Point mutations in a minibinder against an EthD domain-containing protein

The target was an EthD domain-containing protein from leotiomyceta, or possibly one domain of it: MSSAPALKGPAPKPGRYVKISIFLRKLPHITDEYFHAYWANNHIIPALANKLFVEKVRRYNQHHITPELREQIQATGVPALDYDGVAEVWVDSLEDWKAISQDKDFIKAILPDEDHFLLKPNTFQIGYDNLVIGDEWQPKVA

The starting design was a 63-residue minibinder with three helices: MIEDELTPIERRFYRALLKSFRAQEADKPEALERAIEELREILQSEDFDGRKFAELAMKAKRQ

The site on the target was mostly helical. It combined the nonpolar residues Ile45, Leu48, Ala49 and Val54 with the polar Asn41 and Asn50 and the charged Lys51, Glu55, Lys104, Asp105 and Asp113. In the starting design, the first helix lay against target Ala49, Asn50 and Lys51, the second reached Ile45, Asp105 and Asp113, and the third covered Leu48, Val54 and Glu55. All structures and binding effects described here were predicted, and none were measured. Each variant carried one mutation and was compared with the parent sequence, meaning the best design up to that point.

Mutating binder lysine 61 to arginine was predicted to be damaging. The lysine, in the third helix, had rested against target Val54 and Glu55, whereas the variant could not be placed reliably on the target. Both residues are positively charged, so the broader guanidinium group may have been the difficulty.

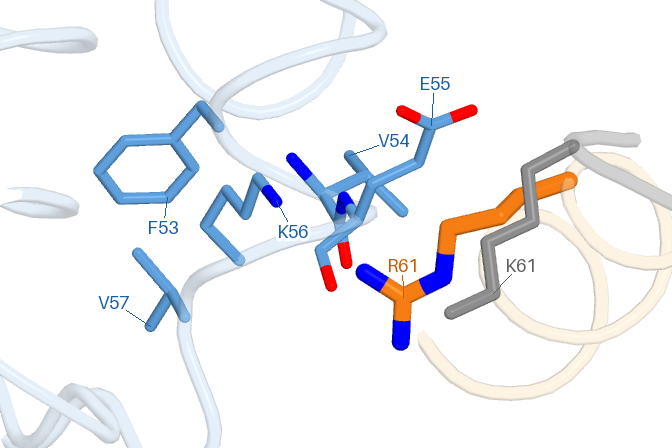
Lysine 61 to arginine, overlaid on the parent pose near target Val54 and Glu55, with the old side chain in gray, the new one in orange and target residues in blue. Each close-up shows one of several predicted models, with close polar atoms joined by dashes; a bond that most other predictions lack is treated as absent in the text.

Changing binder phenylalanine 53 to alanine raised predicted affinity, and this variant became the parent sequence. The ring had leaned on target Leu48 from the third helix, while alanine only grazed that residue. Reduced contact does not itself explain the gain, although removing a bulky ring may have let the helix settle more comfortably.

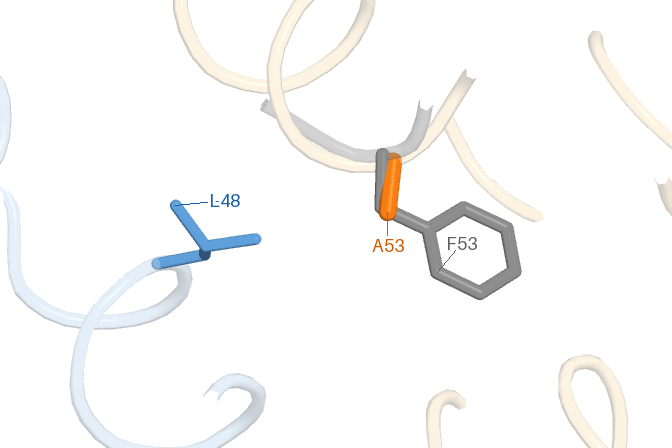
Phenylalanine 53 to alanine, beside target Leu48.

With binder serine 20 mutated to leucine, predicted binding was much weaker. The serine, in the first helix, had sat against target Ala49 and formed a hydrogen bond to its backbone. No dependable complex emerged with leucine, which has no hydroxyl and was probably too large for so close an approach.

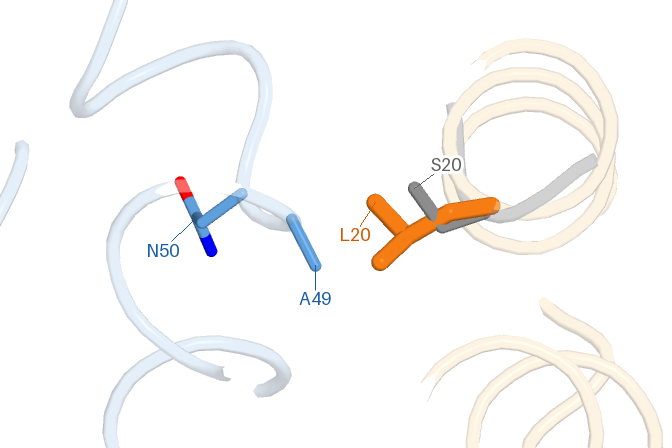
Serine 20 to leucine, overlaid on the parent pose beside target Ala49 and Asn50.

Predicted affinity also fell sharply on changing binder glutamine 24 to leucine. This first-helix glutamine had made hydrogen bonds to the backbone of target Ala49 and Lys51 while touching Asn50 and Asp105. The variant's position on the target was uncertain, plausibly because a hydrocarbon side chain cannot replace the bonds of an amide.

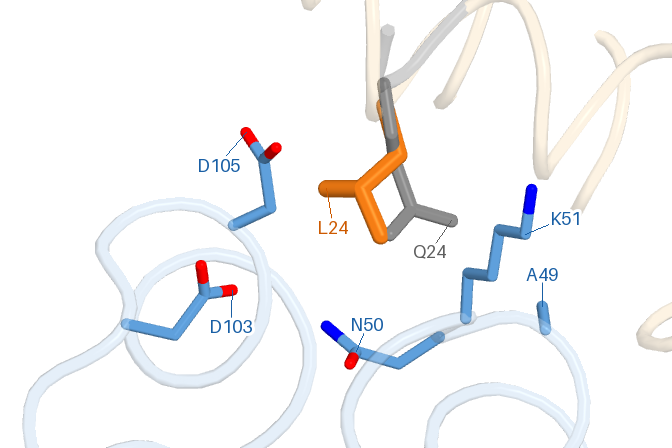
Glutamine 24 to leucine, overlaid on the parent pose near target Ala49, Asn50, Lys51 and Asp105.

The mutation of binder isoleucine 36 to arginine was predicted to be severely damaging. From the second helix, isoleucine had only brushed target Ile45, Ala49 and Ala109, yet the variant had no reliable binding mode. A long, charged side chain was probably hard to accommodate among these nonpolar neighbours.

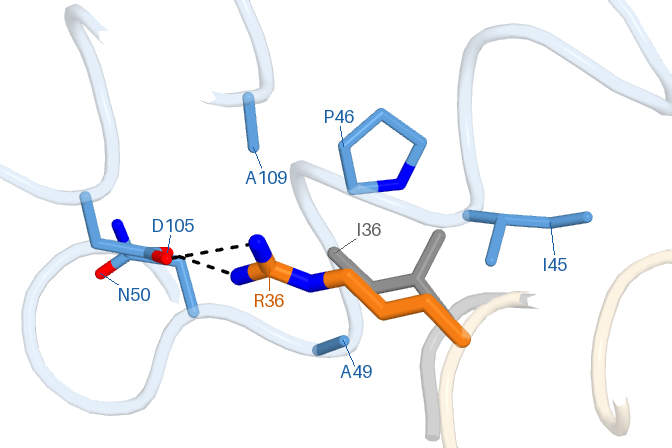
Isoleucine 36 to arginine, among target Ile45, Ala49, Asp105 and Ala109.

Changing binder isoleucine 36 to glutamate likewise gave far lower predicted affinity. The light nonpolar contacts of the parent gave way to a poorly defined complex. Since both charges fared badly, the likely cost was burying a charged group of either sign.

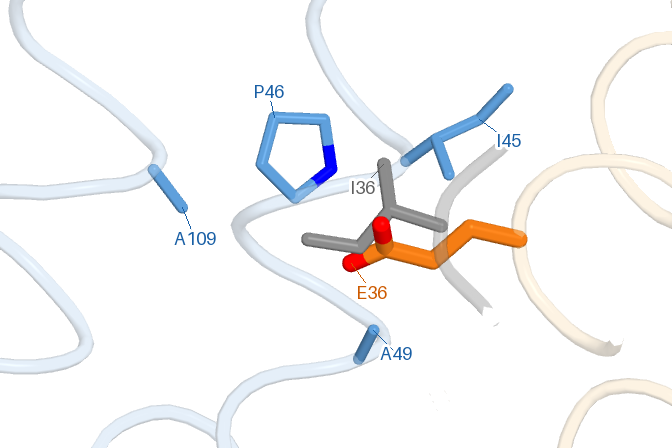
Isoleucine 36 to glutamate, among target Ile45, Pro46, Ala49 and Ala109.

The variant taking binder glutamate 25 to phenylalanine was predicted to bind much more weakly. The glutamate, in the first helix, had formed a salt bridge with target Lys51. An uncharged ring cannot preserve that pairing, which may be why no convincing arrangement of the two proteins was found.

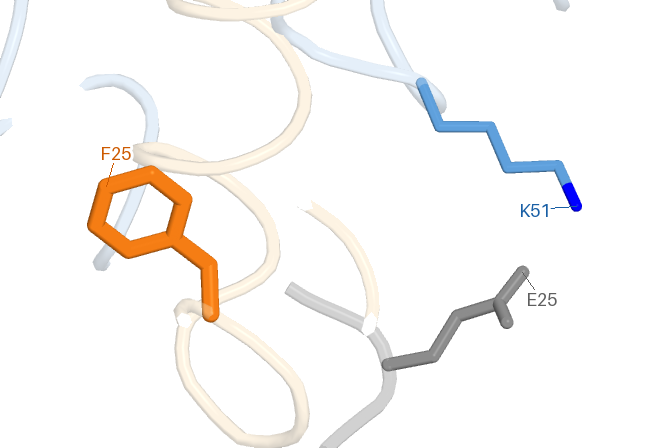
Glutamate 25 to phenylalanine, overlaid on the parent pose next to target Lys51.

Mutating binder glutamine 24 to arginine greatly lowered predicted affinity. Glutamine's hydrogen bonds to the backbone of target Ala49 and Lys51 had no clear counterpart, as the variant could not be positioned with confidence. Arginine can donate hydrogen bonds, and target Asp103 and Asp105 were nearby, so the result suggested that the size and geometry of the amide mattered more than charge attraction.

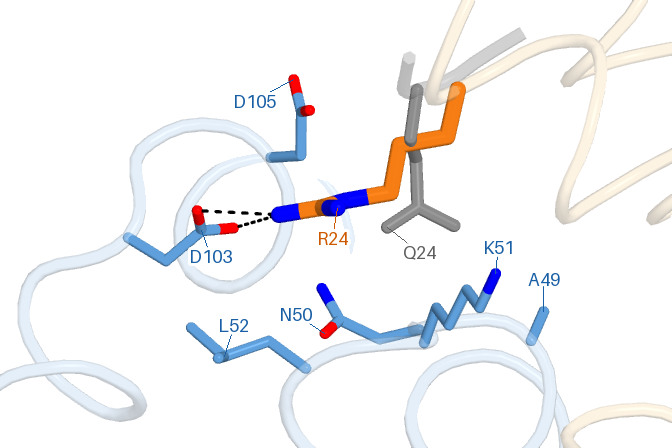
Glutamine 24 to arginine, with target Ala49, Asn50, Lys51, Asp103 and Asp105.

When binder alanine 57 was changed to valine, predicted binding was weaker. In the third helix, valine kept alanine's contact with target Leu48 and also reached Val54. Elsewhere, binder Glu25 and Ile36 settled against target Lys51 and Ala49, and binder Gln44 gained a hydrogen bond to target Asn42, but binder Phe13 and Leu43 lost contact with target Ile45 and Asn41, respectively. This exchange did not clearly account for the decline; valine's branched shape, which suits helices less well than alanine, may have contributed.

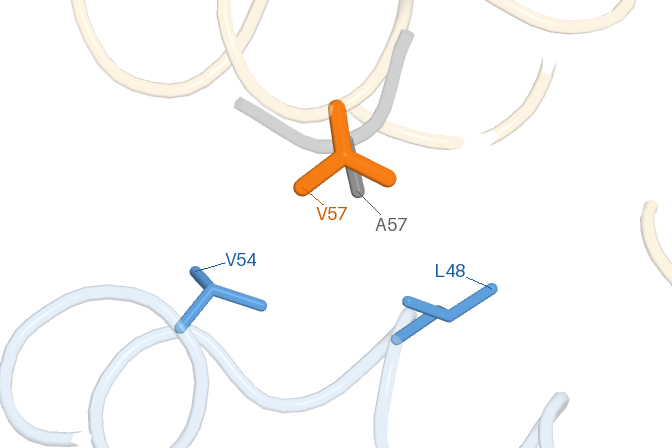
Alanine 57 to valine, beside target Leu48 and Val54.

Changing binder glutamate 55 to proline was predicted to be highly damaging. The glutamate had made no consistent contact with the target, yet the variant yielded no trustworthy complex. Proline lacks the backbone hydrogen needed for helical hydrogen bonding, so it probably acted indirectly by distorting the third helix.

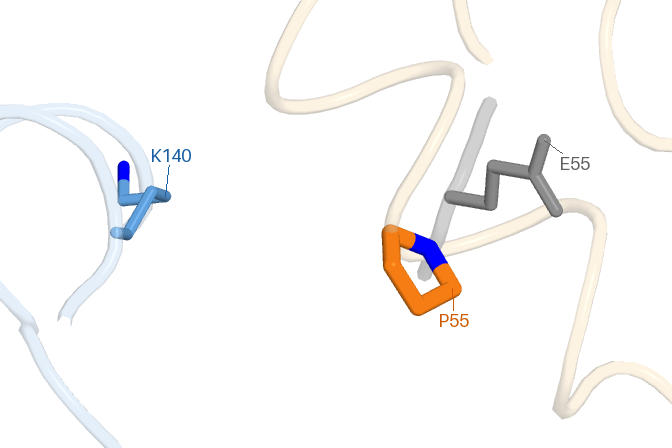
Binder glutamate 55 to proline, shown with target Lys140.

Predicted affinity fell with the mutation of binder lysine 61 to valine. In the parent sequence, lysine touched target Val54 and formed a hydrogen bond to its backbone; valine instead met target Lys51 and Glu55. Binder Leu17, Glu25 and Ile36 gained packing against target Leu48, Lys51 and Ala49, respectively, while binder Ala57 parted from target Leu48. Valine may have been too short to make up for the interactions lost at target Val54.

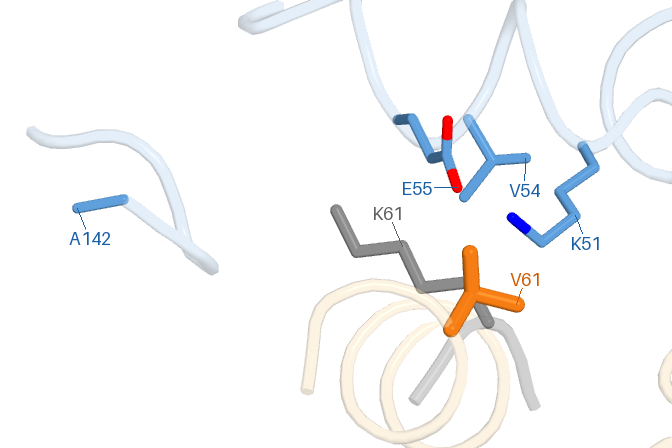
Lysine 61 to valine, near target Lys51, Val54 and Glu55.

The variant changing binder lysine 61 to isoleucine was predicted to bind more tightly and became the parent sequence, retaining binder Ala53. Isoleucine also gave up the hydrogen bond, but it stayed against target Val54 while reaching Lys51 and Glu55. Binder Glu25 and Ile36 again closed onto target Lys51 and Ala49, and the backbone of binder Gly50 gained a hydrogen bond to target Asn41. The comparison with valine suggested that one additional carbon allowed better coverage of target Val54 and the nonpolar stems of its charged neighbours.

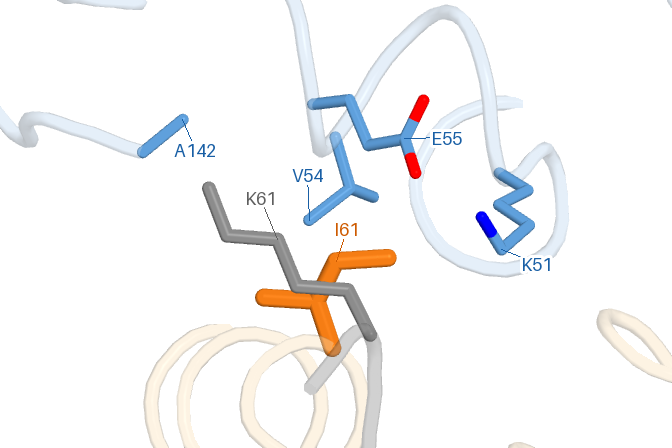
Lysine 61 to isoleucine, near target Lys51, Val54 and Glu55.

Mutating binder serine 20 to methionine made predicted binding far weaker. Serine still held the backbone of target Ala49 in the new parent, whereas the variant had no well-defined placement. Flexible methionine fared poorly, as branched leucine had, pointing to a need for small size, a hydroxyl or both.

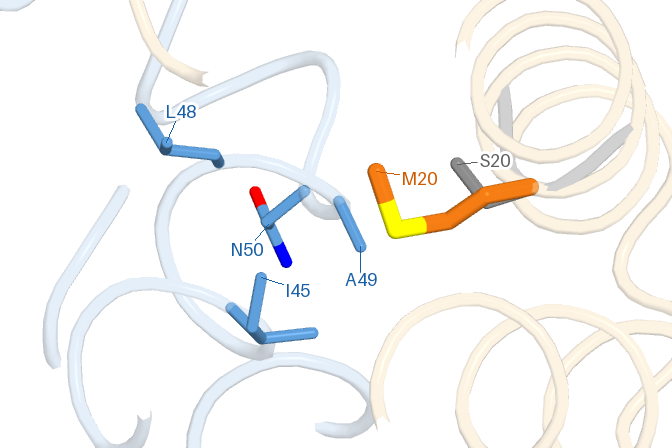
Serine 20 to methionine, overlaid on the parent pose near target Ile45, Leu48, Ala49 and Asn50.

The mutation of binder glutamine 24 to leucine, repeated in this parent sequence, again caused a large fall in predicted affinity. Here glutamine had bonded to the backbone of target Lys51 and lain against Asn50 and Asp105, and the leucine complex was once more unreliable. The improvement at binder position 61 apparently could not offset the loss of this polar contact.

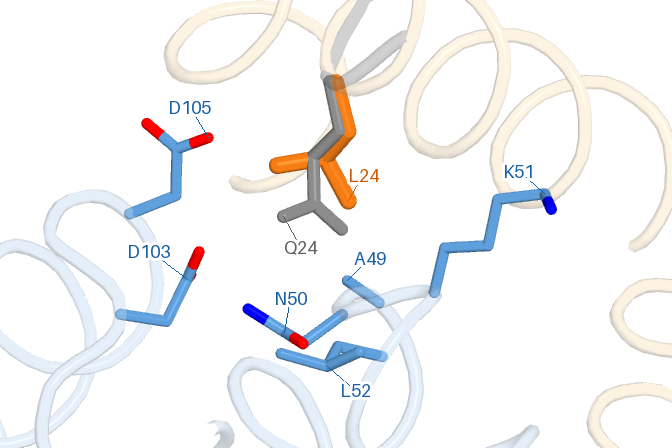
Glutamine 24 to leucine, overlaid on the parent pose among target Asn50, Lys51, Asp103 and Asp105.

Changing binder leucine 43 to alanine was predicted to be advantageous, and the mutation was carried into the parent sequence. Leucine had extended from the second helix to target Asn41, Asn42 and Ile45, while alanine only skimmed Ile45. Contacts from binder Phe13 to target Ile45 and from binder Met58 to target Lys140 also disappeared. These losses left the gain unexplained, though a large hydrophobic group may have fitted poorly beside two asparagines.

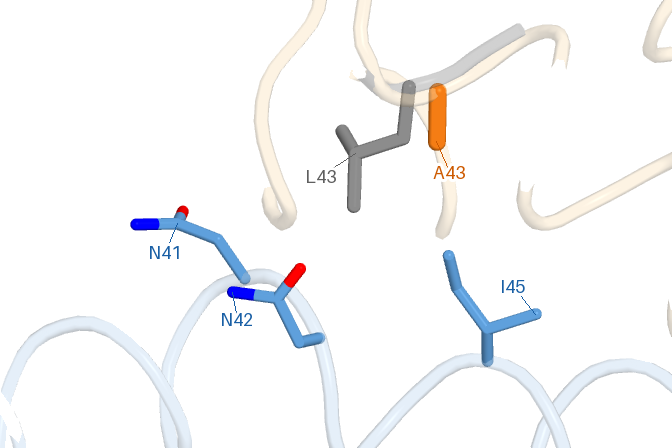
Leucine 43 to alanine, beside target Asn41, Asn42 and Ile45.

With binder aspartate 49 mutated to phenylalanine, predicted affinity was much lower. The aspartate, in the loop before the third helix, had made only marginal contact with target Asn41, and the variant could not be placed with any certainty. Aspartate often stabilizes the start of a helix, so the mutation may have disturbed the local structure that presented binder Gly50 to the target.

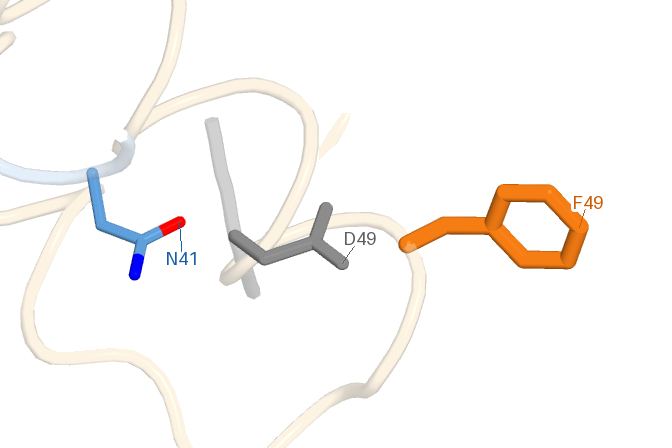
Aspartate 49 to phenylalanine, overlaid on the parent pose near target Asn41.

The best design combined phenylalanine 53 to alanine, lysine 61 to isoleucine and leucine 43 to alanine. Its interface was modelled with confidence, and its predicted binding was far stronger than that of the starting design. Its sequence was: MIEDELTPIERRFYRALLKSFRAQEADKPEALERAIEELREIAQSEDFDGRKAAELAMKAIRQ

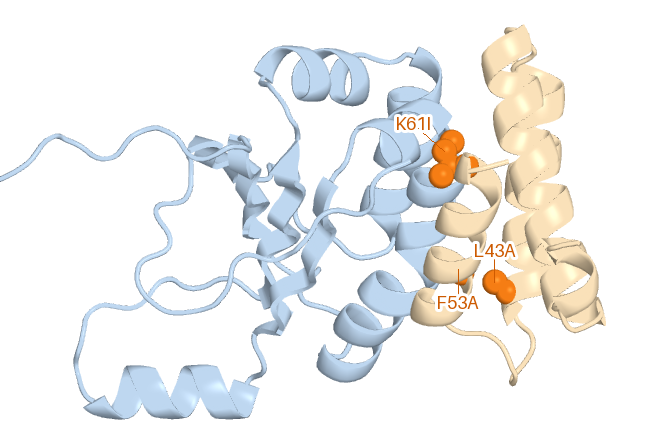
The whole final complex, with the target in pale blue, the binder in pale orange and the side chains that differ from the start as orange spheres.

Overall, the predictions favored a binder that met the target backbone with closely fitting polar side chains: Ser20 at target Ala49, and Gln24 at target Lys51, with further hydrogen bonds to target Asn50 and Asp103 in the final model. Binder Glu25, Asp27 and Arg40 supplied complementary charges for target Lys51, Lys104 and Asp113, although only Glu25 was varied. Nonpolar contact came from binder Phe21, Ile36 and Leu39 around target Ala49, and from position 61 over target Val54, where isoleucine was preferred to lysine or valine. Alanine was favored over the larger residues compared at binder positions 43, 53 and 57. The predictions argued against bulk at binder position 20, replacing the amide at 24, an aromatic ring in place of the acid at 25 or 49, either charge at 36, arginine at 61 and proline within the third helix.